Substitutions in an antibody Fv against a Leminorella DUF1488 protein

A tryptophan on a helix, with glutamates close by, marks this site on the DUF1488 domain-containing protein from Leminorella. The site extends across neighbouring strands and loops. Every structure and binding effect described here is computed, not measured.

Target: MNQAILFSEGERWDENYSGVYVVAFVSGFQINCCVTRRFLMQRFADAGDPESCLSLFKRHRWDLEEELVARIEDQDFNADGWIVI

Starting Fv: VH: QVQLVQSGAEVKKPGSSVKVSCKASGGFYSLSIVSWVRQAPGQGLEWMGGIIVEDGTTNYAQKFQGRVTITADESTSTAYMELSSLRSEDTAVYYCARAAFVYNLGTGGRFLVLDIWGQGTTVTVSS VL: QSALTQPASVSASPGQSITISCTGTSSDGRLISYISWYQQHPGKAPKLLIFDVSNRLSGVSHRFSGSKSGNTASLTISGLQAEDEADYYCSSQASLNSFVFGTGTKVTVL

Structure prediction before any mutation:
Amino acid sequence: MNQAILFSEGERWDENYSGVYVVAFVSGFQINCCVTRRFLMQRFADAGDPESCLSLFKRHRWDLEEELVARIEDQDFNADGWIVI
Amino acid sequence: QVQLVQSGAEVKKPGSSVKVSCKASGGFYSLSIVSWVRQAPGQGLEWMGGIIVEDGTTNYAQKFQGRVTITADESTSTAYMELSSLRSEDTAVYYCARAAFVYNLGTGGRFLVLDIWGQGTTVTVSS
Amino acid sequence: QSALTQPASVSASPGQSITISCTGTSSDGRLISYISWYQQHPGKAPKLLIFDVSNRLSGVSHRFSGSKSGNTASLTISGLQAEDEADYYCSSQASLNSFVFGTGTKVTVL
Repeated sequence: MNQAILFSEGERWDENYSGVYVVAFVSGFQINCCVTRRFLMQRFADAGDPESCLSLFKRHRWDLEEELVARIEDQDFNADGWIVI
Repeated sequence: QVQLVQSGAEVKKPGSSVKVSCKASGGFYSLSIVSWVRQAPGQGLEWMGGIIVEDGTTNYAQKFQGRVTITADESTSTAYMELSSLRSEDTAVYYCARAAFVYNLGTGGRFLVLDIWGQGTTVTVSS
Repeated sequence: QSALTQPASVSASPGQSITISCTGTSSDGRLISYISWYQQHPGKAPKLLIFDVSNRLSGVSHRFSGSKSGNTASLTISGLQAEDEADYYCSSQASLNSFVFGTGTKVTVL
């Protein structure tokens, strides 16, 4: 079947996973995704507070979305059913 | 949720210009890639042009090349579309919309859709 | 002239099914490979319904389905309801940050 992913523009800080939350729309359901502060700090060397992490996500959105797509393809869901990187 | 809020309705005389604004609630980079689409009364949707806000790259439909200018202003988190040399057939509702990538899992390709639209700005050109 | 052609109007009674075609003028079918569909109620901005031919956005009724065959993409609305009365547009990305819209179809619920 033809499957595709569209990410929401409602990204926000998630206190539980300490990262940037975004939703991936897939036909028939949604996938909760988080890009953690740790991942952002390792990739971009200077993420700290929530506002900085959100800014880094917005500036690098498409590369980060590709990372999330790769994890969805690998079915790398955590116990809550989220993709957390 | 990101919202795109456009400037209010305009009434213009032929030969003048109009500049429509489109502000993103989530800040400048929430604009991402902005398209401008117009719709004349009783007519379909017509793509006019767009801008990649990060680097300012623009692309315009051939029909509007030379009359349309699309810009973005980081300090106000706002995209603009200016249409010059207005004529009566430019009477329309003008929409801004932002593009998002869709990732096709089968082919590995990606492409754009217009996932969030502004409320529209009515521009009336009359003598 | 648009590179994506749709019927001007389609009508049916509540509960029936309708199909809206979207045909590319390019012989290689490139424009319809990644078709999306938009719904527009009178006086409102368009909203995305279906992306990449057949993928429904969250919150879109399962009564809406998309498919393609040859150089034609199709949007089907089953169990037609009064609120489905709207204009429908197919669209495709023509190049980076540029778009083509279909000619549009007015759906009337009788």

Residues are numbered sequentially along each chain. Each trial modifies the baseline, the best design so far.

Trial 1. Carrying light-chain p.Asn55Trp in CDR-L2, the binder is predicted to attach less firmly. Asparagine hydrogen-bonds to the backbone of target Ala4. Tryptophan spreads over target Asn2, Gln3, Ala4 and Ser27 but loses that bond, which extra surface apparently cannot replace.

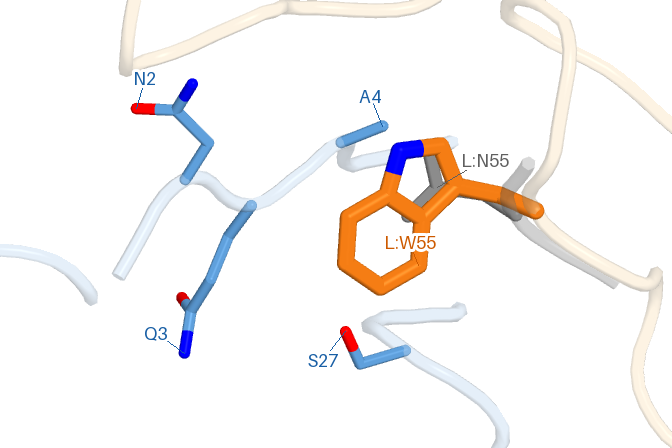
Light-chain p.Asn55Trp near target Asn2, Gln3, Ala4 and Ser27, with the old side chain gray, the new one orange and target residues blue. Here and below, any dashes link polar atoms that lie close in one sampled model; the description keeps to bonds found in a majority of the models.

Trial 2. The heavy-chain p.Tyr103Ile variant, in CDR-H3, is predicted to bind far worse. Tyrosine pairs its backbone with target Ile5, lies against Phe7, Glu65, Glu66 and Val69, and hydrogen-bonds to Glu65. Isoleucine has neither ring nor hydroxyl, and the variant cannot be placed reliably on the target.

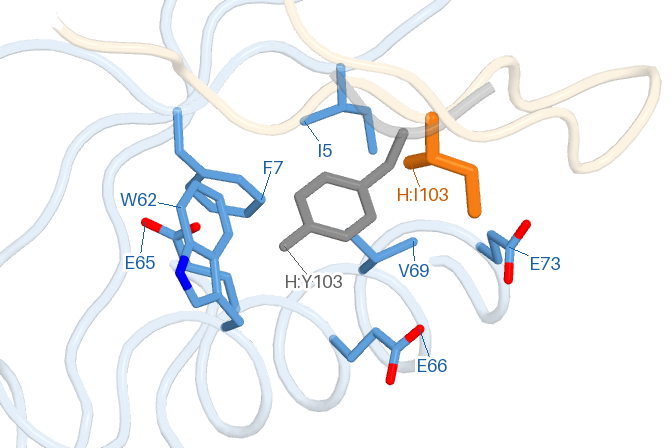
Heavy-chain p.Tyr103Ile with target Ile5, Phe7, Glu65, Glu66 and Val69.

Trial 3. The light-chain p.Asp52Thr variant, in CDR-L2, is expected to bind about as well as the baseline. Threonine still touches target Ala4 but loses a backbone hydrogen bond to Asn2. New contacts elsewhere, including a bond from heavy-chain Gly106 to target Glu73, may compensate. Aspartate stays.

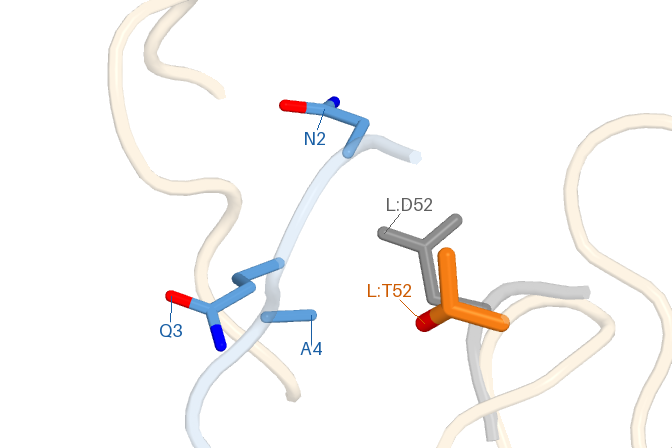
Light-chain p.Asp52Thr with target Asn2, Gln3 and Ala4.

Trial 4. After heavy-chain p.Asn104Ser and p.Leu105Trp in CDR-H3, the binder is predicted to bind more loosely. Serine loses asparagine's hydrogen bond to target Asn2. Tryptophan keeps leucine's contacts with target Gln3, Ile5 and Glu73 and adds Ile72. The lost bond or the added bulk could be responsible.

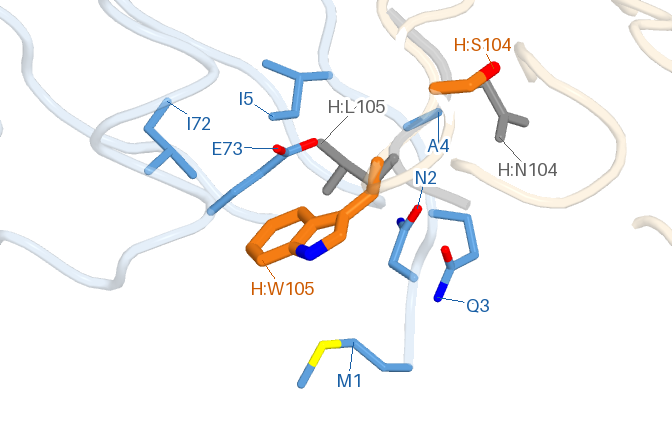
Heavy-chain p.Asn104Ser and p.Leu105Trp with target Asn2, Gln3, Ile5, Ile72 and Glu73.

Trial 5. Following heavy-chain p.Tyr29Asp in CDR-H1 and light-chain p.Asn55Asp, predicted binding is much weaker. Tyr29 rests against target Lys58 and Arg59, whereas Asp29 forms a salt bridge with Arg61 but approaches the like charges of Glu9 and Glu11. Asp55 keeps the bond to target Ala4 and adds one to Ser27. Repulsion is plausible, though neither substitution is tested alone.

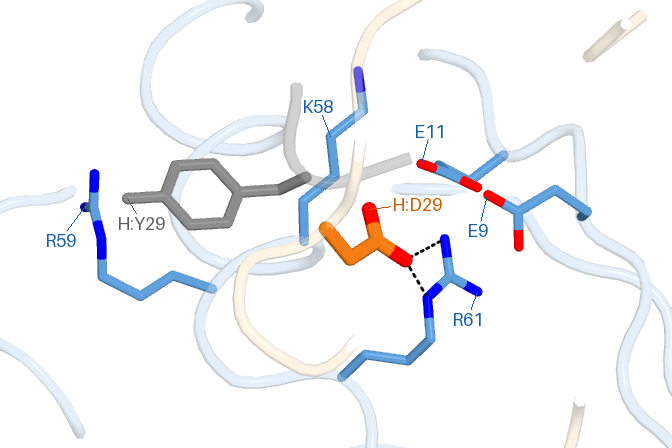
Heavy-chain p.Tyr29Asp with target Glu9, Glu11, Lys58, Arg59 and Arg61.

Trial 6. With heavy-chain p.Ile52Val in CDR-H2, the binder is expected to attach about as firmly. Both branched side chains touch target Trp62, so isoleucine's extra carbon seems dispensable. The baseline is unchanged.

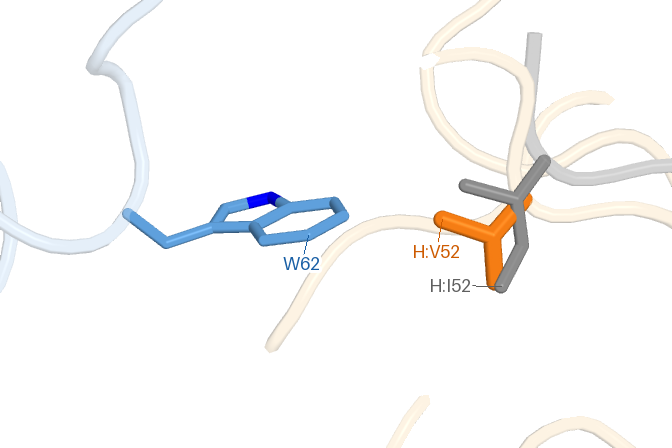
Heavy-chain p.Ile52Val with target Trp62.

Trial 7. The variant combining heavy-chain p.Ser30Glu in CDR-H1 and p.Ala100His in CDR-H3 is predicted to bind worse. Both original residues only graze the target. Glu30 forms salt bridges with target Lys58 and Arg61, and His100 hydrogen-bonds to Glu9. However, Glu30 also nears target Glu9 and Glu11, and repulsion may outweigh the pair's gains.

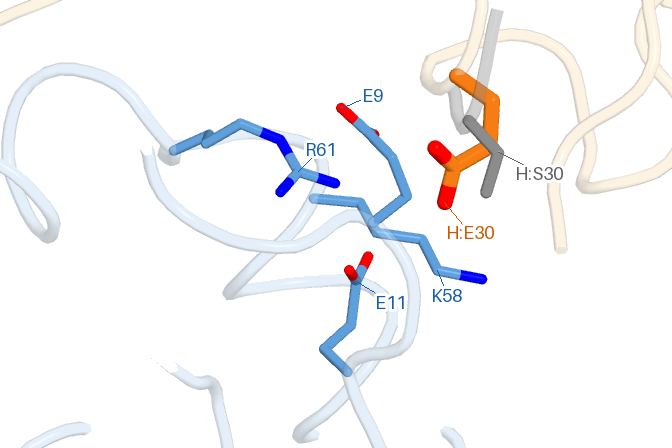
Heavy-chain p.Ser30Glu with target Glu9, Glu11, Lys58 and Arg61.

Trial 8. The heavy-chain p.Val113Gln variant, in CDR-H3, is expected to bind less avidly than the baseline. Valine meets target Leu6, while polar glutamine finds no lasting partner. Light-chain contacts with target Phe25, Ser27 and Gln30 also drop away, suggesting a disturbance beyond this hydrophobic spot.

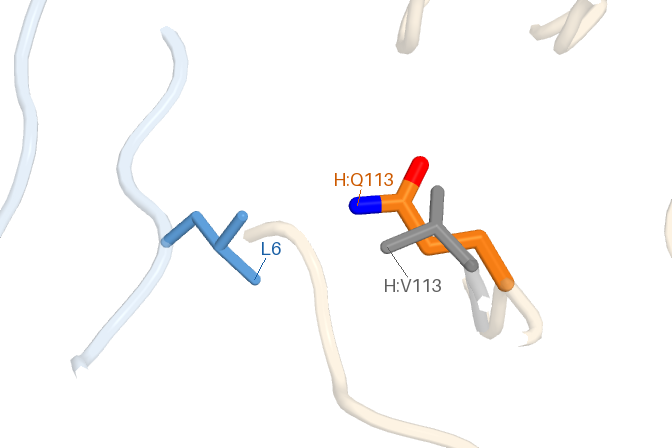
Heavy-chain p.Val113Gln with target Leu6.

Trial 9. After heavy-chain p.Gly26Leu in CDR-H1, modelled binding is about as tight as before. Glycine's backbone hydrogen bond to target Lys58 disappears, and leucine only brushes that residue. Light-chain Asn55 gains a bond to the backbone of target Asn2, perhaps offsetting the loss. Glycine is retained.

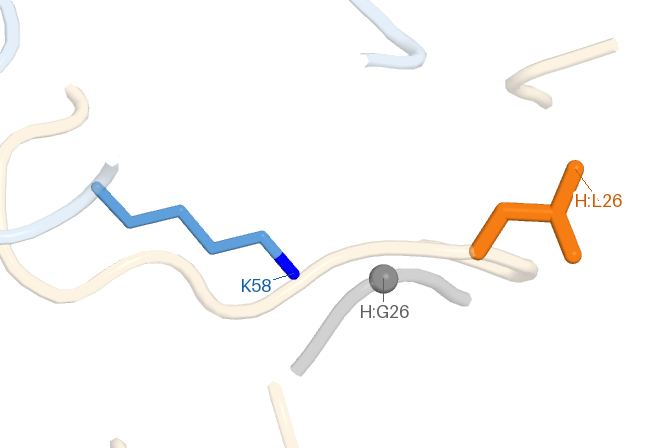
Heavy-chain p.Gly26Leu with target Lys58.

Trial 10. Following heavy-chain p.Asp115His in CDR-H3 and light-chain p.Ser58Val in CDR-L2, the binder is predicted to bind more strongly. Histidine removes a negative charge near target Glu9 and reaches Leu6, which heavy-chain Val113 releases. Valine gives up serine's hydrogen bond to target Gln30 but offers Phe25 a more hydrophobic neighbour. Either could help, and both enter the baseline.

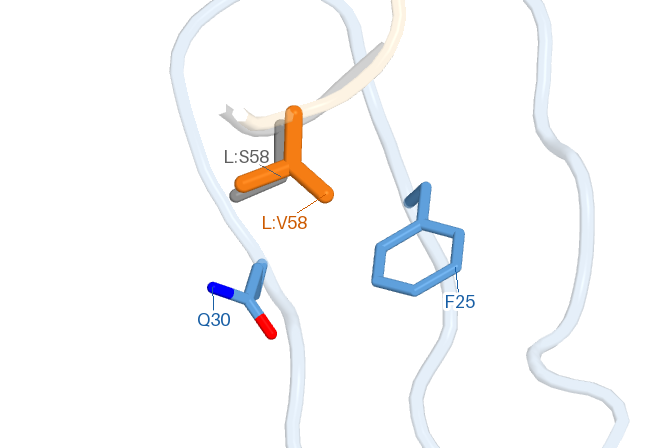
Light-chain p.Ser58Val with target Phe25 and Gln30.

Trial 11. Carrying heavy-chain p.Tyr103Val, the binder is expected to attach less firmly. The backbone pairing with target Ile5 survives, but the contacts with Phe7, Glu65 and Val69 go, including the hydrogen bond to Glu65. Together with the isoleucine result, this suggests that the position needs tyrosine's reach and perhaps its hydroxyl.

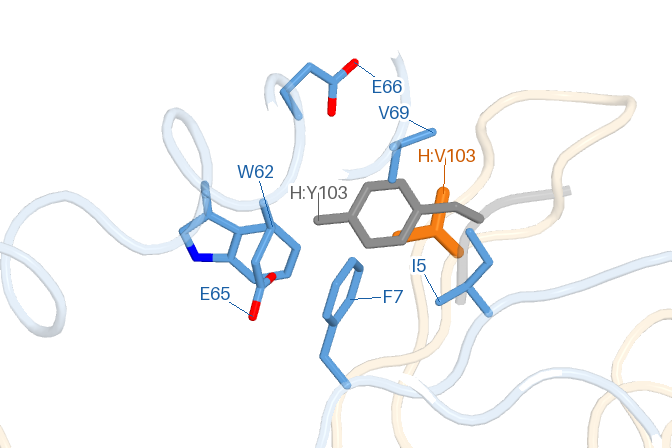
Heavy-chain p.Tyr103Val with target Ile5, Phe7, Glu65 and Val69.

Trial 12. The heavy-chain p.Phe111His variant, in CDR-H3, is predicted to bind better. Neither ring stays in touch with the target, so contacts do not explain the gain, and an effect on loop shape is only a guess. His111 joins the baseline.

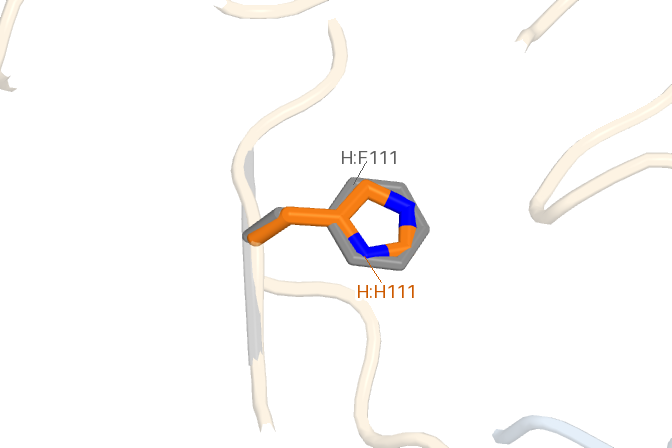
Heavy-chain p.Phe111His, with no target residue near enough to draw.

Trial 13. The light-chain p.Asn55Arg variant is expected to bind less avidly than the baseline. Arginine bonds to the backbone of target Asn2 but, like tryptophan, loses the bond to Ala4. CDR-H1 contacts with target Lys58 and Trp62 also shift, so the longer side chain may unsettle the wider fit.

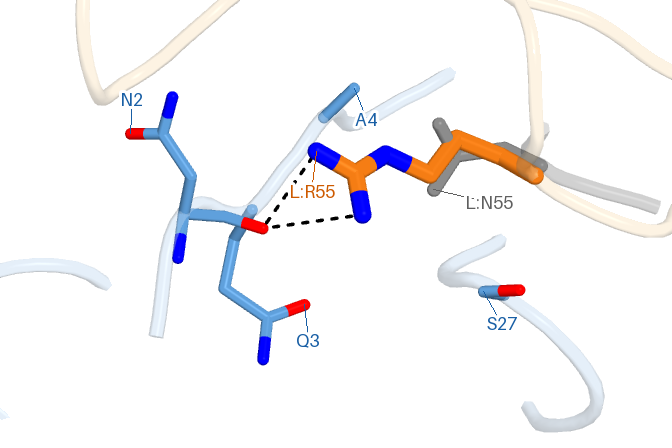
Light-chain p.Asn55Arg with target Asn2, Gln3, Ala4 and Ser27.

Trial 14. After heavy-chain p.Val102Leu in CDR-H3, the binder is predicted to bind far more loosely. Both residues touch target Leu6. Elsewhere, heavy-chain Tyr29 gains contact with target Glu9, and light-chain Ser54 loses a hydrogen bond to target Asn2. These changes hardly explain so large a drop, though leucine may fit poorly beside heavy-chain Tyr103.

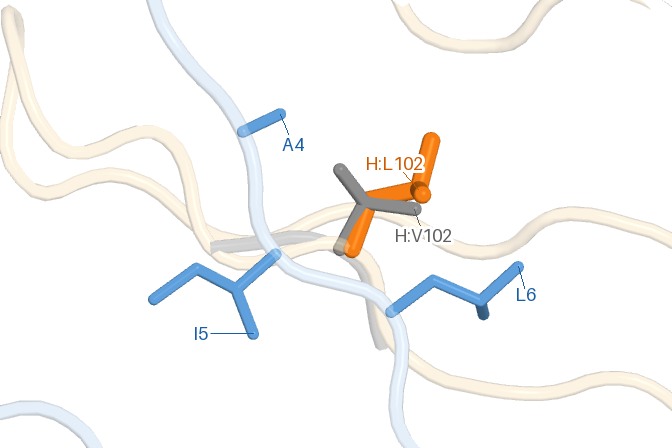
Heavy-chain p.Val102Leu with target Ala4, Ile5 and Leu6.

Trial 15. Following heavy-chain p.Phe101Arg in CDR-H3, predicted binding is much stronger. Arginine keeps phenylalanine's contact with target Trp62 and adds a salt bridge to Glu66. Its long stem and positive tip seem well suited to an aromatic ring beside an acid. Heavy-chain Leu112 also replaces Ile33 against target Trp62. Arg101 is carried forward.

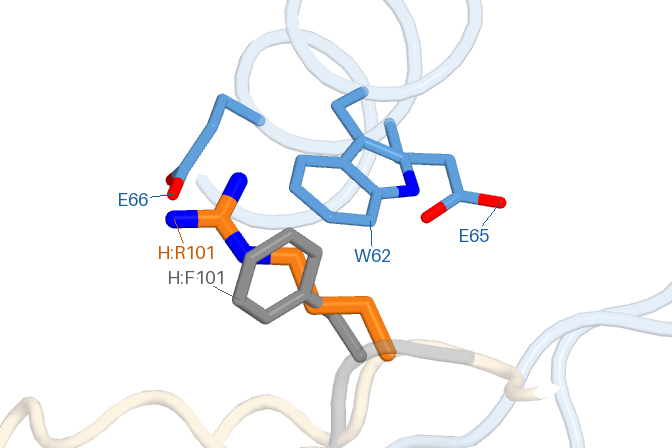
Heavy-chain p.Phe101Arg with target Trp62, Glu65 and Glu66.

Trial 16. With heavy-chain p.Arg101Phe and p.His115Asp, the binder is expected to attach far less firmly. Phenylalanine still meets target Trp62 but forfeits the salt bridge to Glu66. Aspartate loses histidine's contacts with target Leu6 and Glu9 and puts a like charge near Glu9. This agrees with the previous trial but leaves histidine's own contribution unresolved.

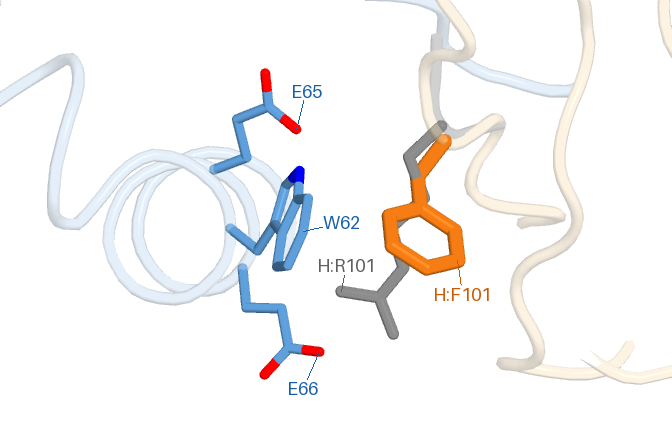
Heavy-chain p.Arg101Phe with target Trp62, Glu65 and Glu66.

Trial 17. The light-chain p.Asn55Thr variant is predicted to bind worse. Threonine touches only target Ala4, losing asparagine's hydrogen bonds to the Asn2 and Ala4 backbones. Neighbouring light-chain Arg56 also loses its bond to target Ser27. The shorter reach of threonine's polar group may be the cause.

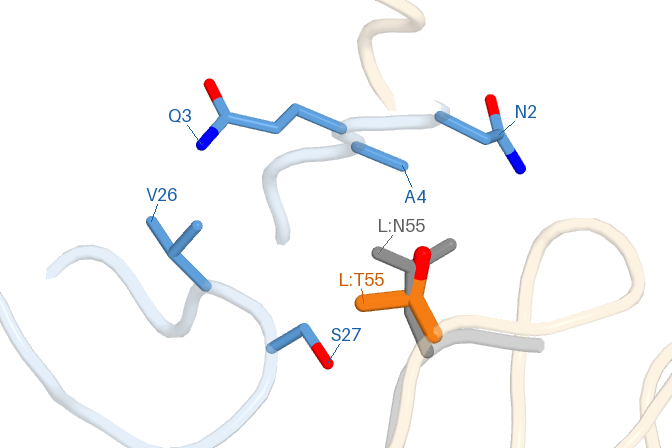
Light-chain p.Asn55Thr with target Asn2, Gln3, Ala4 and Ser27.

The best design comes from trial 15 and carries heavy-chain p.Phe101Arg, p.Phe111His and p.Asp115His with light-chain p.Ser58Val. It has a confidently modelled interface and is predicted to bind far better than the starting Fv.

Final Fv: VH: QVQLVQSGAEVKKPGSSVKVSCKASGGFYSLSIVSWVRQAPGQGLEWMGGIIVEDGTTNYAQKFQGRVTITADESTSTAYMELSSLRSEDTAVYYCARAARVYNLGTGGRHLVLHIWGQGTTVTVSS VL: QSALTQPASVSASPGQSITISCTGTSSDGRLISYISWYQQHPGKAPKLLIFDVSNRLVGVSHRFSGSKSGNTASLTISGLQAEDEADYYCSSQASLNSFVFGTGTKVTVL

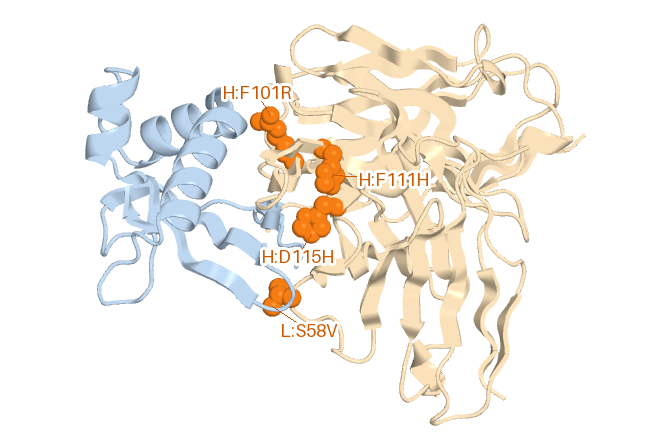
The final complex, with the target pale blue, the binder pale orange and the side chains that differ from the start as orange spheres.

The predictions favor an interface centred on CDR-H3. Heavy-chain position 103 prefers tyrosine, spanning target Phe7, Glu65 and Val69, and position 101 prefers arginine, serving both target Trp62 and Glu66. Heavy-chain Arg98 and Arg110 add salt bridges to target Glu9 and Glu66, respectively. Valine is preferred to leucine at heavy-chain 102, and histidine to phenylalanine at 111, for reasons that remain unclear.

In CDR-L2, the predictions favor asparagine at light-chain 55, since every single replacement loses the bond to the target Ala4 backbone and fares worse. Heavy-chain His115 and light-chain Val58, against target Leu6 and Phe25 respectively, are supported as a pair. The predictions argue against small aliphatic residues at heavy-chain 103, glutamine at heavy-chain 113 and, more tentatively, acidic side chains near target Glu9 and Glu11, even where these gain a salt bridge.